# Substitutions in a nanobody against a Sphingomonas DUF3574 protein

The target was a DUF3574 domain-containing protein from Sphingomonas: MQPRWLVELFLPTTSNEGAPFAREMFDRVRHELLQAFGGVTLFSRSPAEGLWAEGRGDGTARDRMITAEVVVDDVDRDWWARYRRDLEARFSQEEILIRCYRIWTL

The starting nanobody, numbered sequentially along the chain, was: EVQLVESGGGLVQPGGSLRLSCAASGFTFYLYAMHWVRQAPGKGLEWIGRIYASGSKAYAPSLKSLVTISRDNSKNTLYLQMNSLRAEDTATYYCVRVESGTDGSYTEHWGQGTTVTVSS

The predicted pose of the binder on its target:
Amino acid sequence: MQPRWLVELFLPTTSNEGAPFAREMFDRVRHELLQAFGGVTLFSRSPAEGLWAEGRGDGTARDRMITAEVVVDDVDRDWWARYRRDLEARFSQEEILIRCYRIWTL
Amino acid sequence: EVQLVESGGGLVQPGGSLRLSCAASGFTFYLYAMHWVRQAPGKGLEWIGRIYASGSKAYAPSLKSLVTISRDNSKNTLYLQMNSLRAEDTATYYCVRVESGTDGSYTEHWGQGTTVTVSS
């Protein structure tokens, strides 16, 4: 049993103007994280269900975030800060959320 | 274009230590895991170890206590520290970037190598 970190990265599926980002942009993120860390998992996540989504509570592609998850032995703060800045430029976002949790793999 | 240039090789006496460097250019170094491989004269290739972008490392079991891989992402440089050198450590040492293609292929980018000779 070894203590490790789960790092989560949250990417929008649409631009600030509502246009969907090309799939290739997410494939590039997946590939970069795979090459950097040896593993990555991407998930589609819906916002919390509610009435704000124009009556479509089933989580459409316009309302989804893509989550990338990476498991690492140590979190290099400078590496992730640089990567976040690169993604903010690439996805035209003022702020992209990256967070981490302490985990134990069995 | 991807370029990897090893340096720091030379003649060293048994029991000595040596640090090799690999200067990387032509790609976004901080995003890639990097490897060290060596080839003794007349022998096959021997994998030494790997370092991920995170600094997480893996080594060949026979070399784990003798070598340390490190990196400096701000200088685009990979390092190999070798200690307690013996004659069997005489080899050409290469840094390597391995990349998986979307078609299932692997592409390897190799440096030219730097030669370490361990001799009295």

Every structure and effect on binding described here came from computation, not experiment.

1. The first mutant was Y30W/S100E. In the binder's CDR1, Tyr30 lay against target Trp79, Arg82 and Tyr83 and hydrogen-bonded to Asp86, while Ser100 in CDR3 grazed target His31 and Gln35. The prediction judged the pair detrimental. No reliable bound structure emerged, so neither substitution could be singled out.

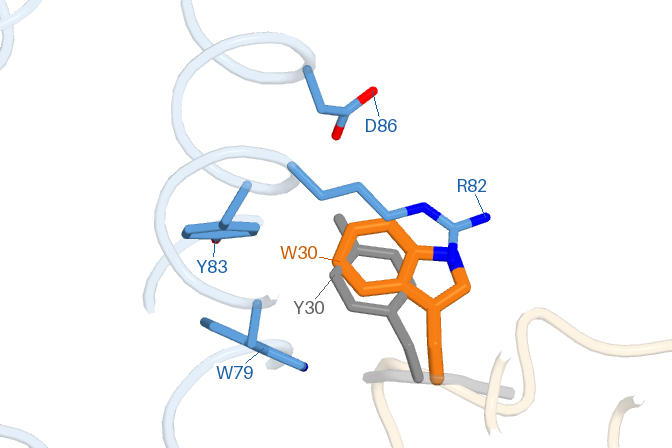
Y30W beside target Trp79, Arg82, Tyr83 and Asp86, with the old side chain gray, the new one orange and target residues blue. In every panel, a dashed line is a polar contact in that particular model; the text follows the consensus of the predictions, so the two can differ.

2. S54R replaced a small CDR2 serine that rested on target Phe37. Introduced into the starting binder, it was predicted to impair binding severely. The mutant could not be placed with confidence, though arginine may simply have been too long for this spot.

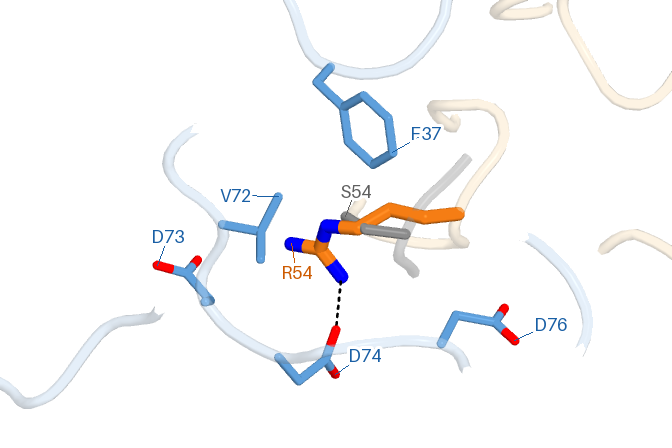
S54R with target Phe37, Asp73, Asp74 and Asp76.

3. Y32A/A53G trimmed two binder side chains. Tyr32 leaned on target Gln35, and Ala53 touched target Ala36 and Trp79, sharing a backbone hydrogen bond with Ala36. With both substitutions present, modelled binding appeared enhanced, and this became the running best. Gly53 bonded to the backbones of target Gln35 and Ala36, while binder Ala33 gained contacts with Gln35 and binder Ser54 a backbone bond to Ala36. Less bulk probably let the loops settle closer, although either substitution could have been responsible.

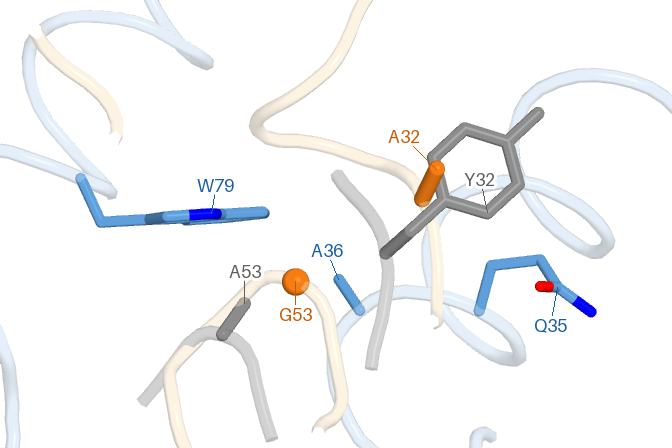
Y32A/A53G with target Gln35, Ala36 and Trp79.

4. Y30W alone replaced the tyrosine that bonded to target Asp86. Swapping it in left a much weaker predicted binder than the running best. Tryptophan kept the backbone bond to target Trp79 and the packing against Trp79, Arg82 and Tyr83, but made no bond to Asp86. That suggested an important role for the tyrosine hydroxyl, a good donor to a carboxylate.

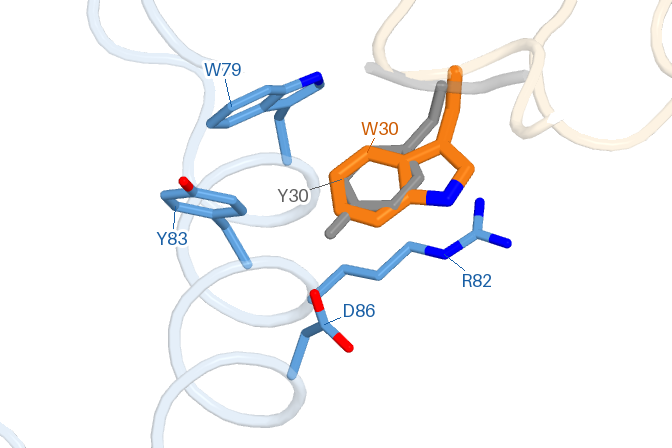
Y30W with target Trp79, Arg82, Tyr83 and Asp86.

5. Y30W/E99D combined the same replacement with a shortening of binder Glu99, which only brushed target His31. The computed change in binding was a decrease. Trp30 again missed target Asp86, while Asp99 formed a hydrogen bond to His31. That bond may explain why the setback was milder than with Y30W alone.

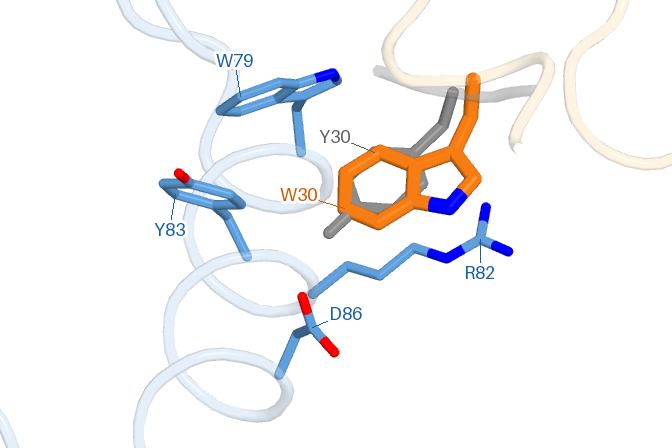
Y30W in the double mutant, with target Trp79, Arg82, Tyr83 and Asp86.

6. S54M removed a serine that now bonded to the backbone of target Ala36 through both its own backbone and its hydroxyl, besides touching Phe37. The binder's predicted hold loosened sharply. Methionine reached target Phe37, Asp76 and Trp79 and kept the backbone bond, but the added packing apparently could not replace the hydroxyl's bond.

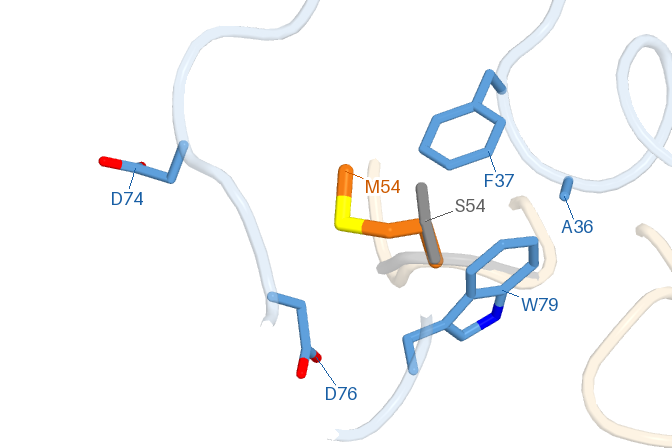
S54M with target Ala36, Phe37, Asp76 and Trp79.

7. Y30A cut away the ring that lay across target Trp79, Arg82 and Tyr83, along with the hydroxyl that reached Asp86. The computed verdict was strongly detrimental. There was no trustworthy model of the complex, but a methyl group presumably supplied little of that packing, and it cannot donate a hydrogen bond.

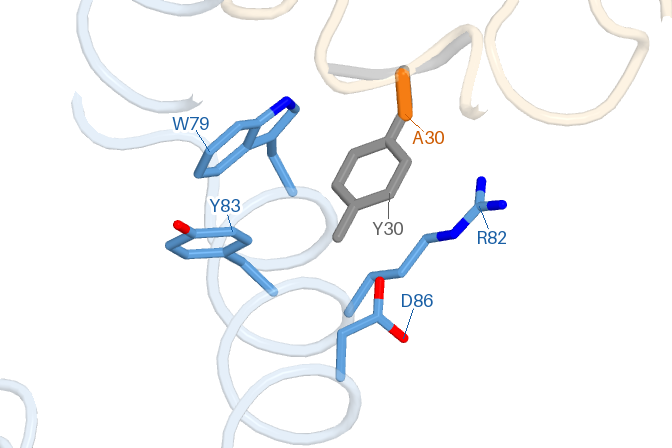
Y30A, laid onto the earlier design's pose, with target Trp79, Arg82, Tyr83 and Asp86.

8. S54V put a branched, nonpolar side chain in place of the serine bonded to target Ala36. In the running best, it was predicted to impair binding. Valine touched target Ala36, Phe37 and Trp79 and retained the backbone bond. As with methionine, the missing hydroxyl was the likely cost.

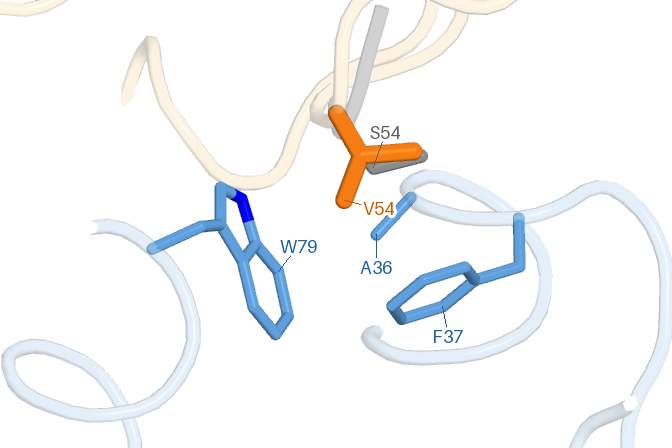
S54V with target Ala36, Phe37 and Trp79.

9. L31K put a charge on a CDR1 position where leucine nestled against target Glu32, Trp79 and Tyr83 and shared a backbone bond with Ala36. With lysine there, modelled binding appeared greatly diminished. Lys31 formed salt bridges with target Glu32 and Asp86, but it also sat near target Arg28 and Arg90, and binder Tyr30 lost its bond to Asp86. Repulsion and competition for Asp86 plausibly outweighed the new ion pairs.

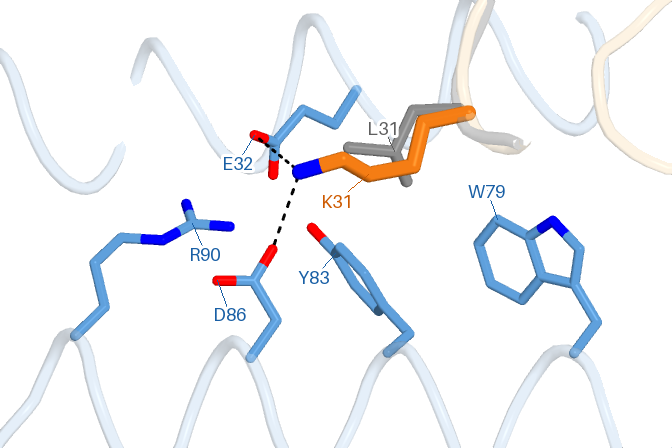
L31K with target Glu32, Trp79, Tyr83, Asp86 and Arg90.

10. L31F/A33L enlarged that same leucine and binder Ala33, which touched target Gln35 and bonded to it through the backbone. The mutant ended up a far weaker binder in the prediction. Phe31 kept target Glu32 and the Ala36 bond but lost Trp79 and Tyr83, and Leu33 touched Gln35 without the hydrogen bond. Either side chain may have fitted poorly.

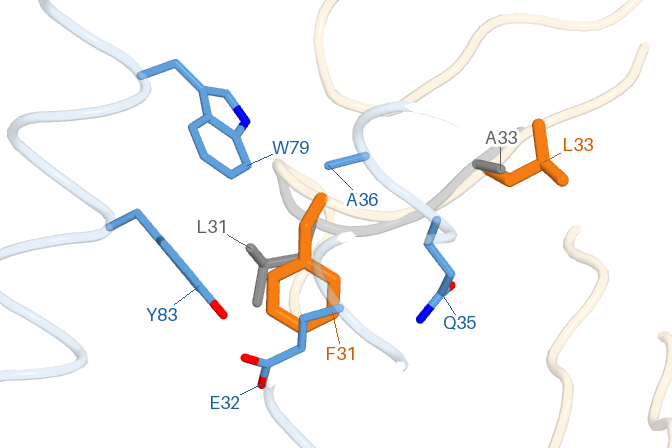
L31F/A33L with target Glu32, Gln35, Ala36, Trp79 and Tyr83.

11. Y30F/Y52W removed the hydroxyl that bonded to target Asp86 and enlarged binder Tyr52, which covered target Ala36, Phe37 and Gly38. Computed binding decreased. Phe30 kept its packing without the Asp86 bond, while Trp52 kept the old contacts and added target Gln35. The lost bond fitted the earlier pattern at position 30, although Y52W could also have contributed.

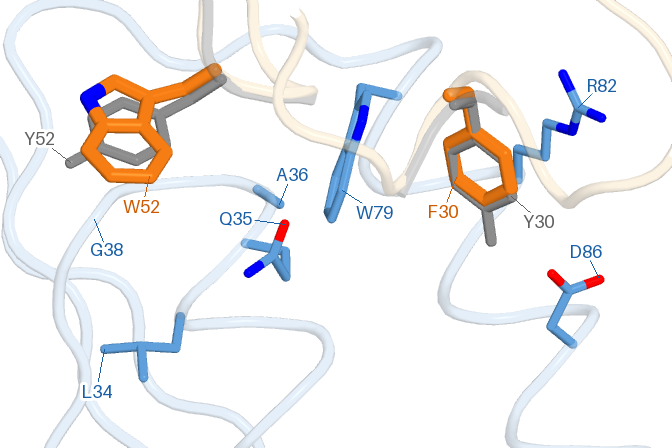
Y30F/Y52W with target Gln35, Ala36, Gly38, Trp79, Arg82 and Asp86.

12. L31V shortened the leucine lying against target Glu32, Trp79 and Tyr83. The predicted hold was essentially unchanged, and the running best kept leucine. Valine preserved the Glu32 and Tyr83 contacts and the backbone bond to target Ala36, so touching Trp79 from this position seemed dispensable.

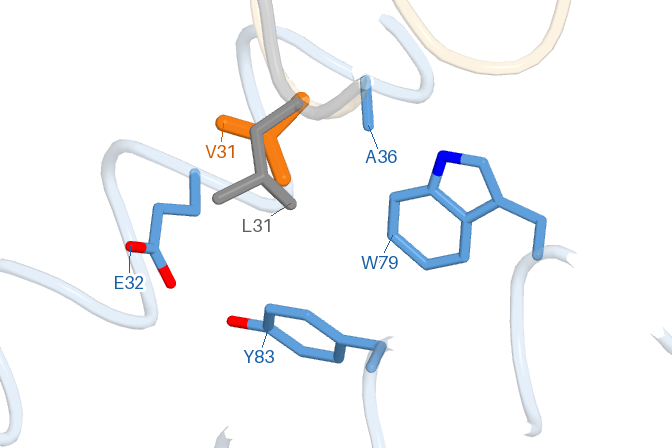
L31V with target Glu32, Ala36, Trp79 and Tyr83.

13. A33Q lengthened the alanine that touched target Gln35 and bonded to it through the backbone. The prediction rated it beneficial, and it joined the running best. Gln33 lay against Gln35 and hydrogen-bonded to it through the side chain, and the backbone of binder Ser100 gained a bond to Gln35 too. Amides both donate and accept hydrogen bonds, which probably made the glutamines good partners.

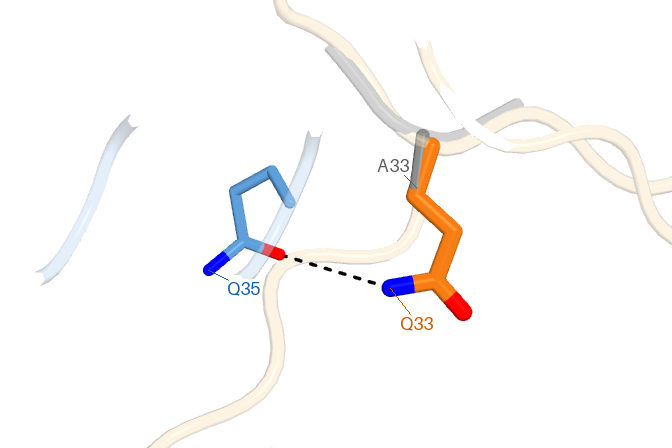
A33Q with target Gln35.

14. A58D/G101Y changed binder Ala58, which had no lasting target contact, and Gly101 in CDR3, which skimmed target Leu34. Introduced together, they were predicted to improve binding, and both were carried forward. Tyr101 settled against target His31, while Asp58 still lacked a steady partner. The new ring contact was the likelier cause, but no mutant separated the two.

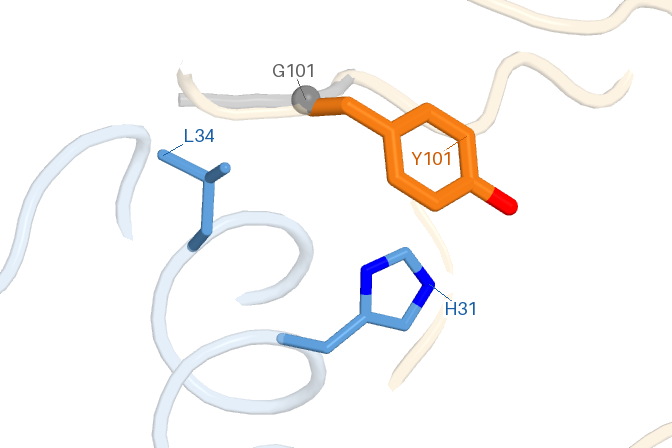
G101Y with target His31 and Leu34.

15. G53F/S54Y put two aromatic rings into CDR2. Gly53 had made backbone bonds to target Gln35, Ala36 and Trp79, and Ser54 had engaged target Ala36 and Phe37. In the presence of this pair, computed binding appeared drastically reduced. No dependable complex was obtained, but the rings would plausibly have crowded a site where the backbones met closely.

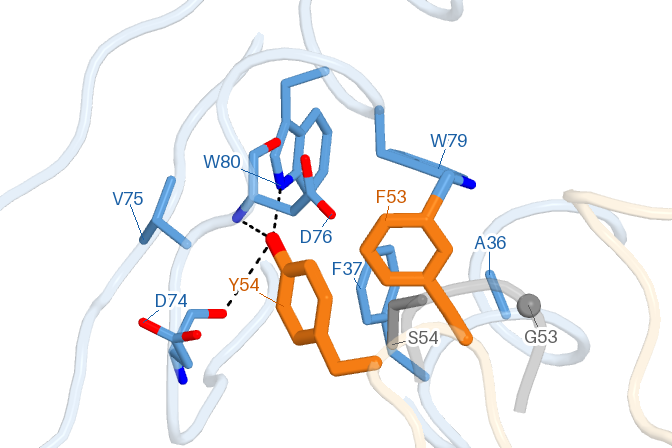
G53F/S54Y with target Ala36, Phe37, Asp76, Trp79 and Trp80.

16. E99M/Y101P replaced both CDR3 partners of target His31: Glu99, by now hydrogen-bonded to it, and Tyr101, which rested against it. The swap gave a much weaker predicted binder. Met99 had no stable contact and Pro101 hardly reached His31, although binder Thr102 moved against it. Binder Leu31 lost its bond to target Ala36, binder Gly53 lost its bond to target Trp79, and binder Gln33 traded its side-chain bond to target Gln35 for a backbone one. The disturbance seemed to spread beyond CDR3, with neither substitution isolated as its source.

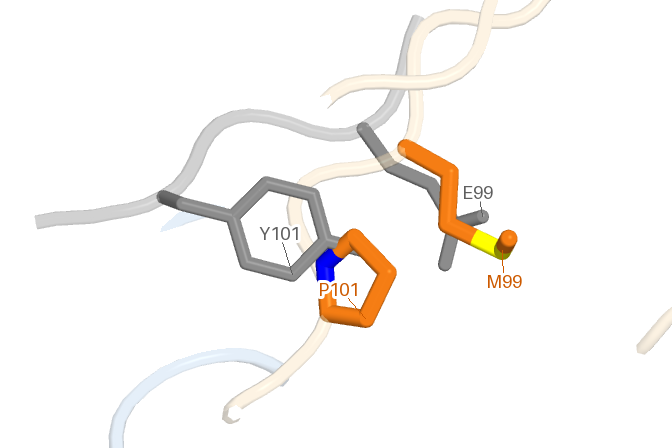
E99M/Y101P, with the old binder laid onto the new pose and no target residue near enough to draw.

17. Y30L/Y52F altered the binder tyrosine bonded to target Asp86 and the one covering target Ala36 to Gly38. The modelled grip loosened greatly. Leu30 kept target Trp79 and Arg82 but lost Tyr83 and Asp86, and binder Gln33 lost its bond to target Gln35. Phe52 retained its contacts, which pointed toward position 30 without proving it.

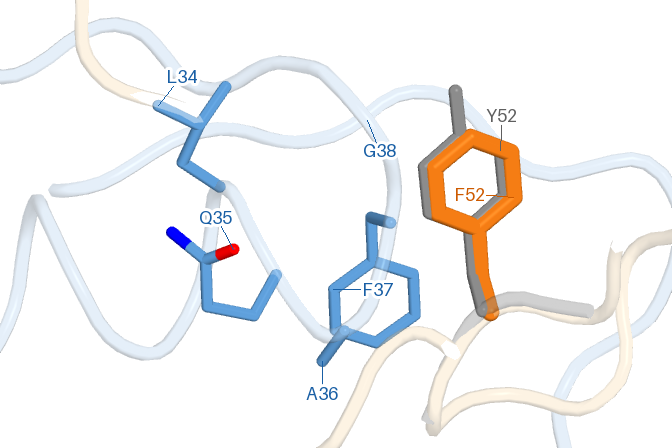
Y52F with target Leu34, Gln35, Ala36, Phe37 and Gly38.

The best design overall was mutant 14, carrying Y32A/A33Q/A53G/A58D/G101Y and predicted to bind far better than the start, with a confidently modelled interface: EVQLVESGGGLVQPGGSLRLSCAASGFTFYLAQMHWVRQAPGKGLEWIGRIYGSGSKDYAPSLKSLVTISRDNSKNTLYLQMNSLRAEDTATYYCVRVESYTDGSYTEHWGQGTTVTVSS

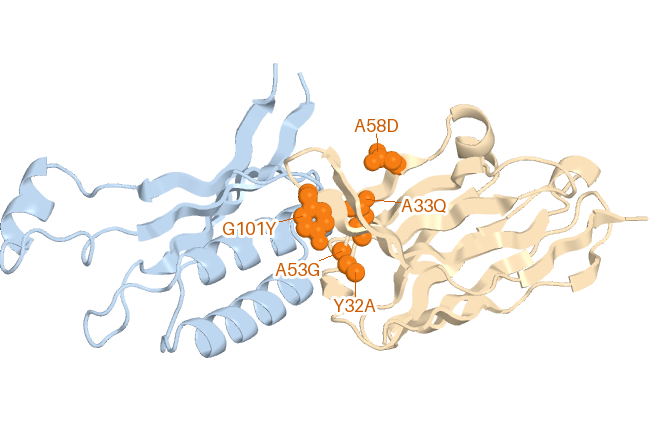
The final complex, with the target pale blue, the binder pale orange and side chains that differ from the start as orange spheres.

In CDR1, the predictions favored tyrosine at binder position 30, with its ring on the target helix bearing Trp79, Arg82 and Tyr83 and its hydroxyl bonded to Asp86. Position 31 suited a modest aliphatic residue, leucine or valine, and position 33 a glutamine to pair with target Gln35. Alanine at 32 was favored together with glycine at 53.

In CDR2, they favored a close backbone approach to target Gln35 and Ala36, with that glycine and the small hydroxyl of Ser54. Position 52 supplied an aromatic ring, though it was never varied alone. In CDR3, they leaned toward an acidic residue at 99 and tyrosine at 101, both engaging target His31. The changes to avoid, on these predictions, were replacing Tyr30, placing lysine at 31, adding bulk at 53 and 54, and trading hydrogen bonds for extra nonpolar contact.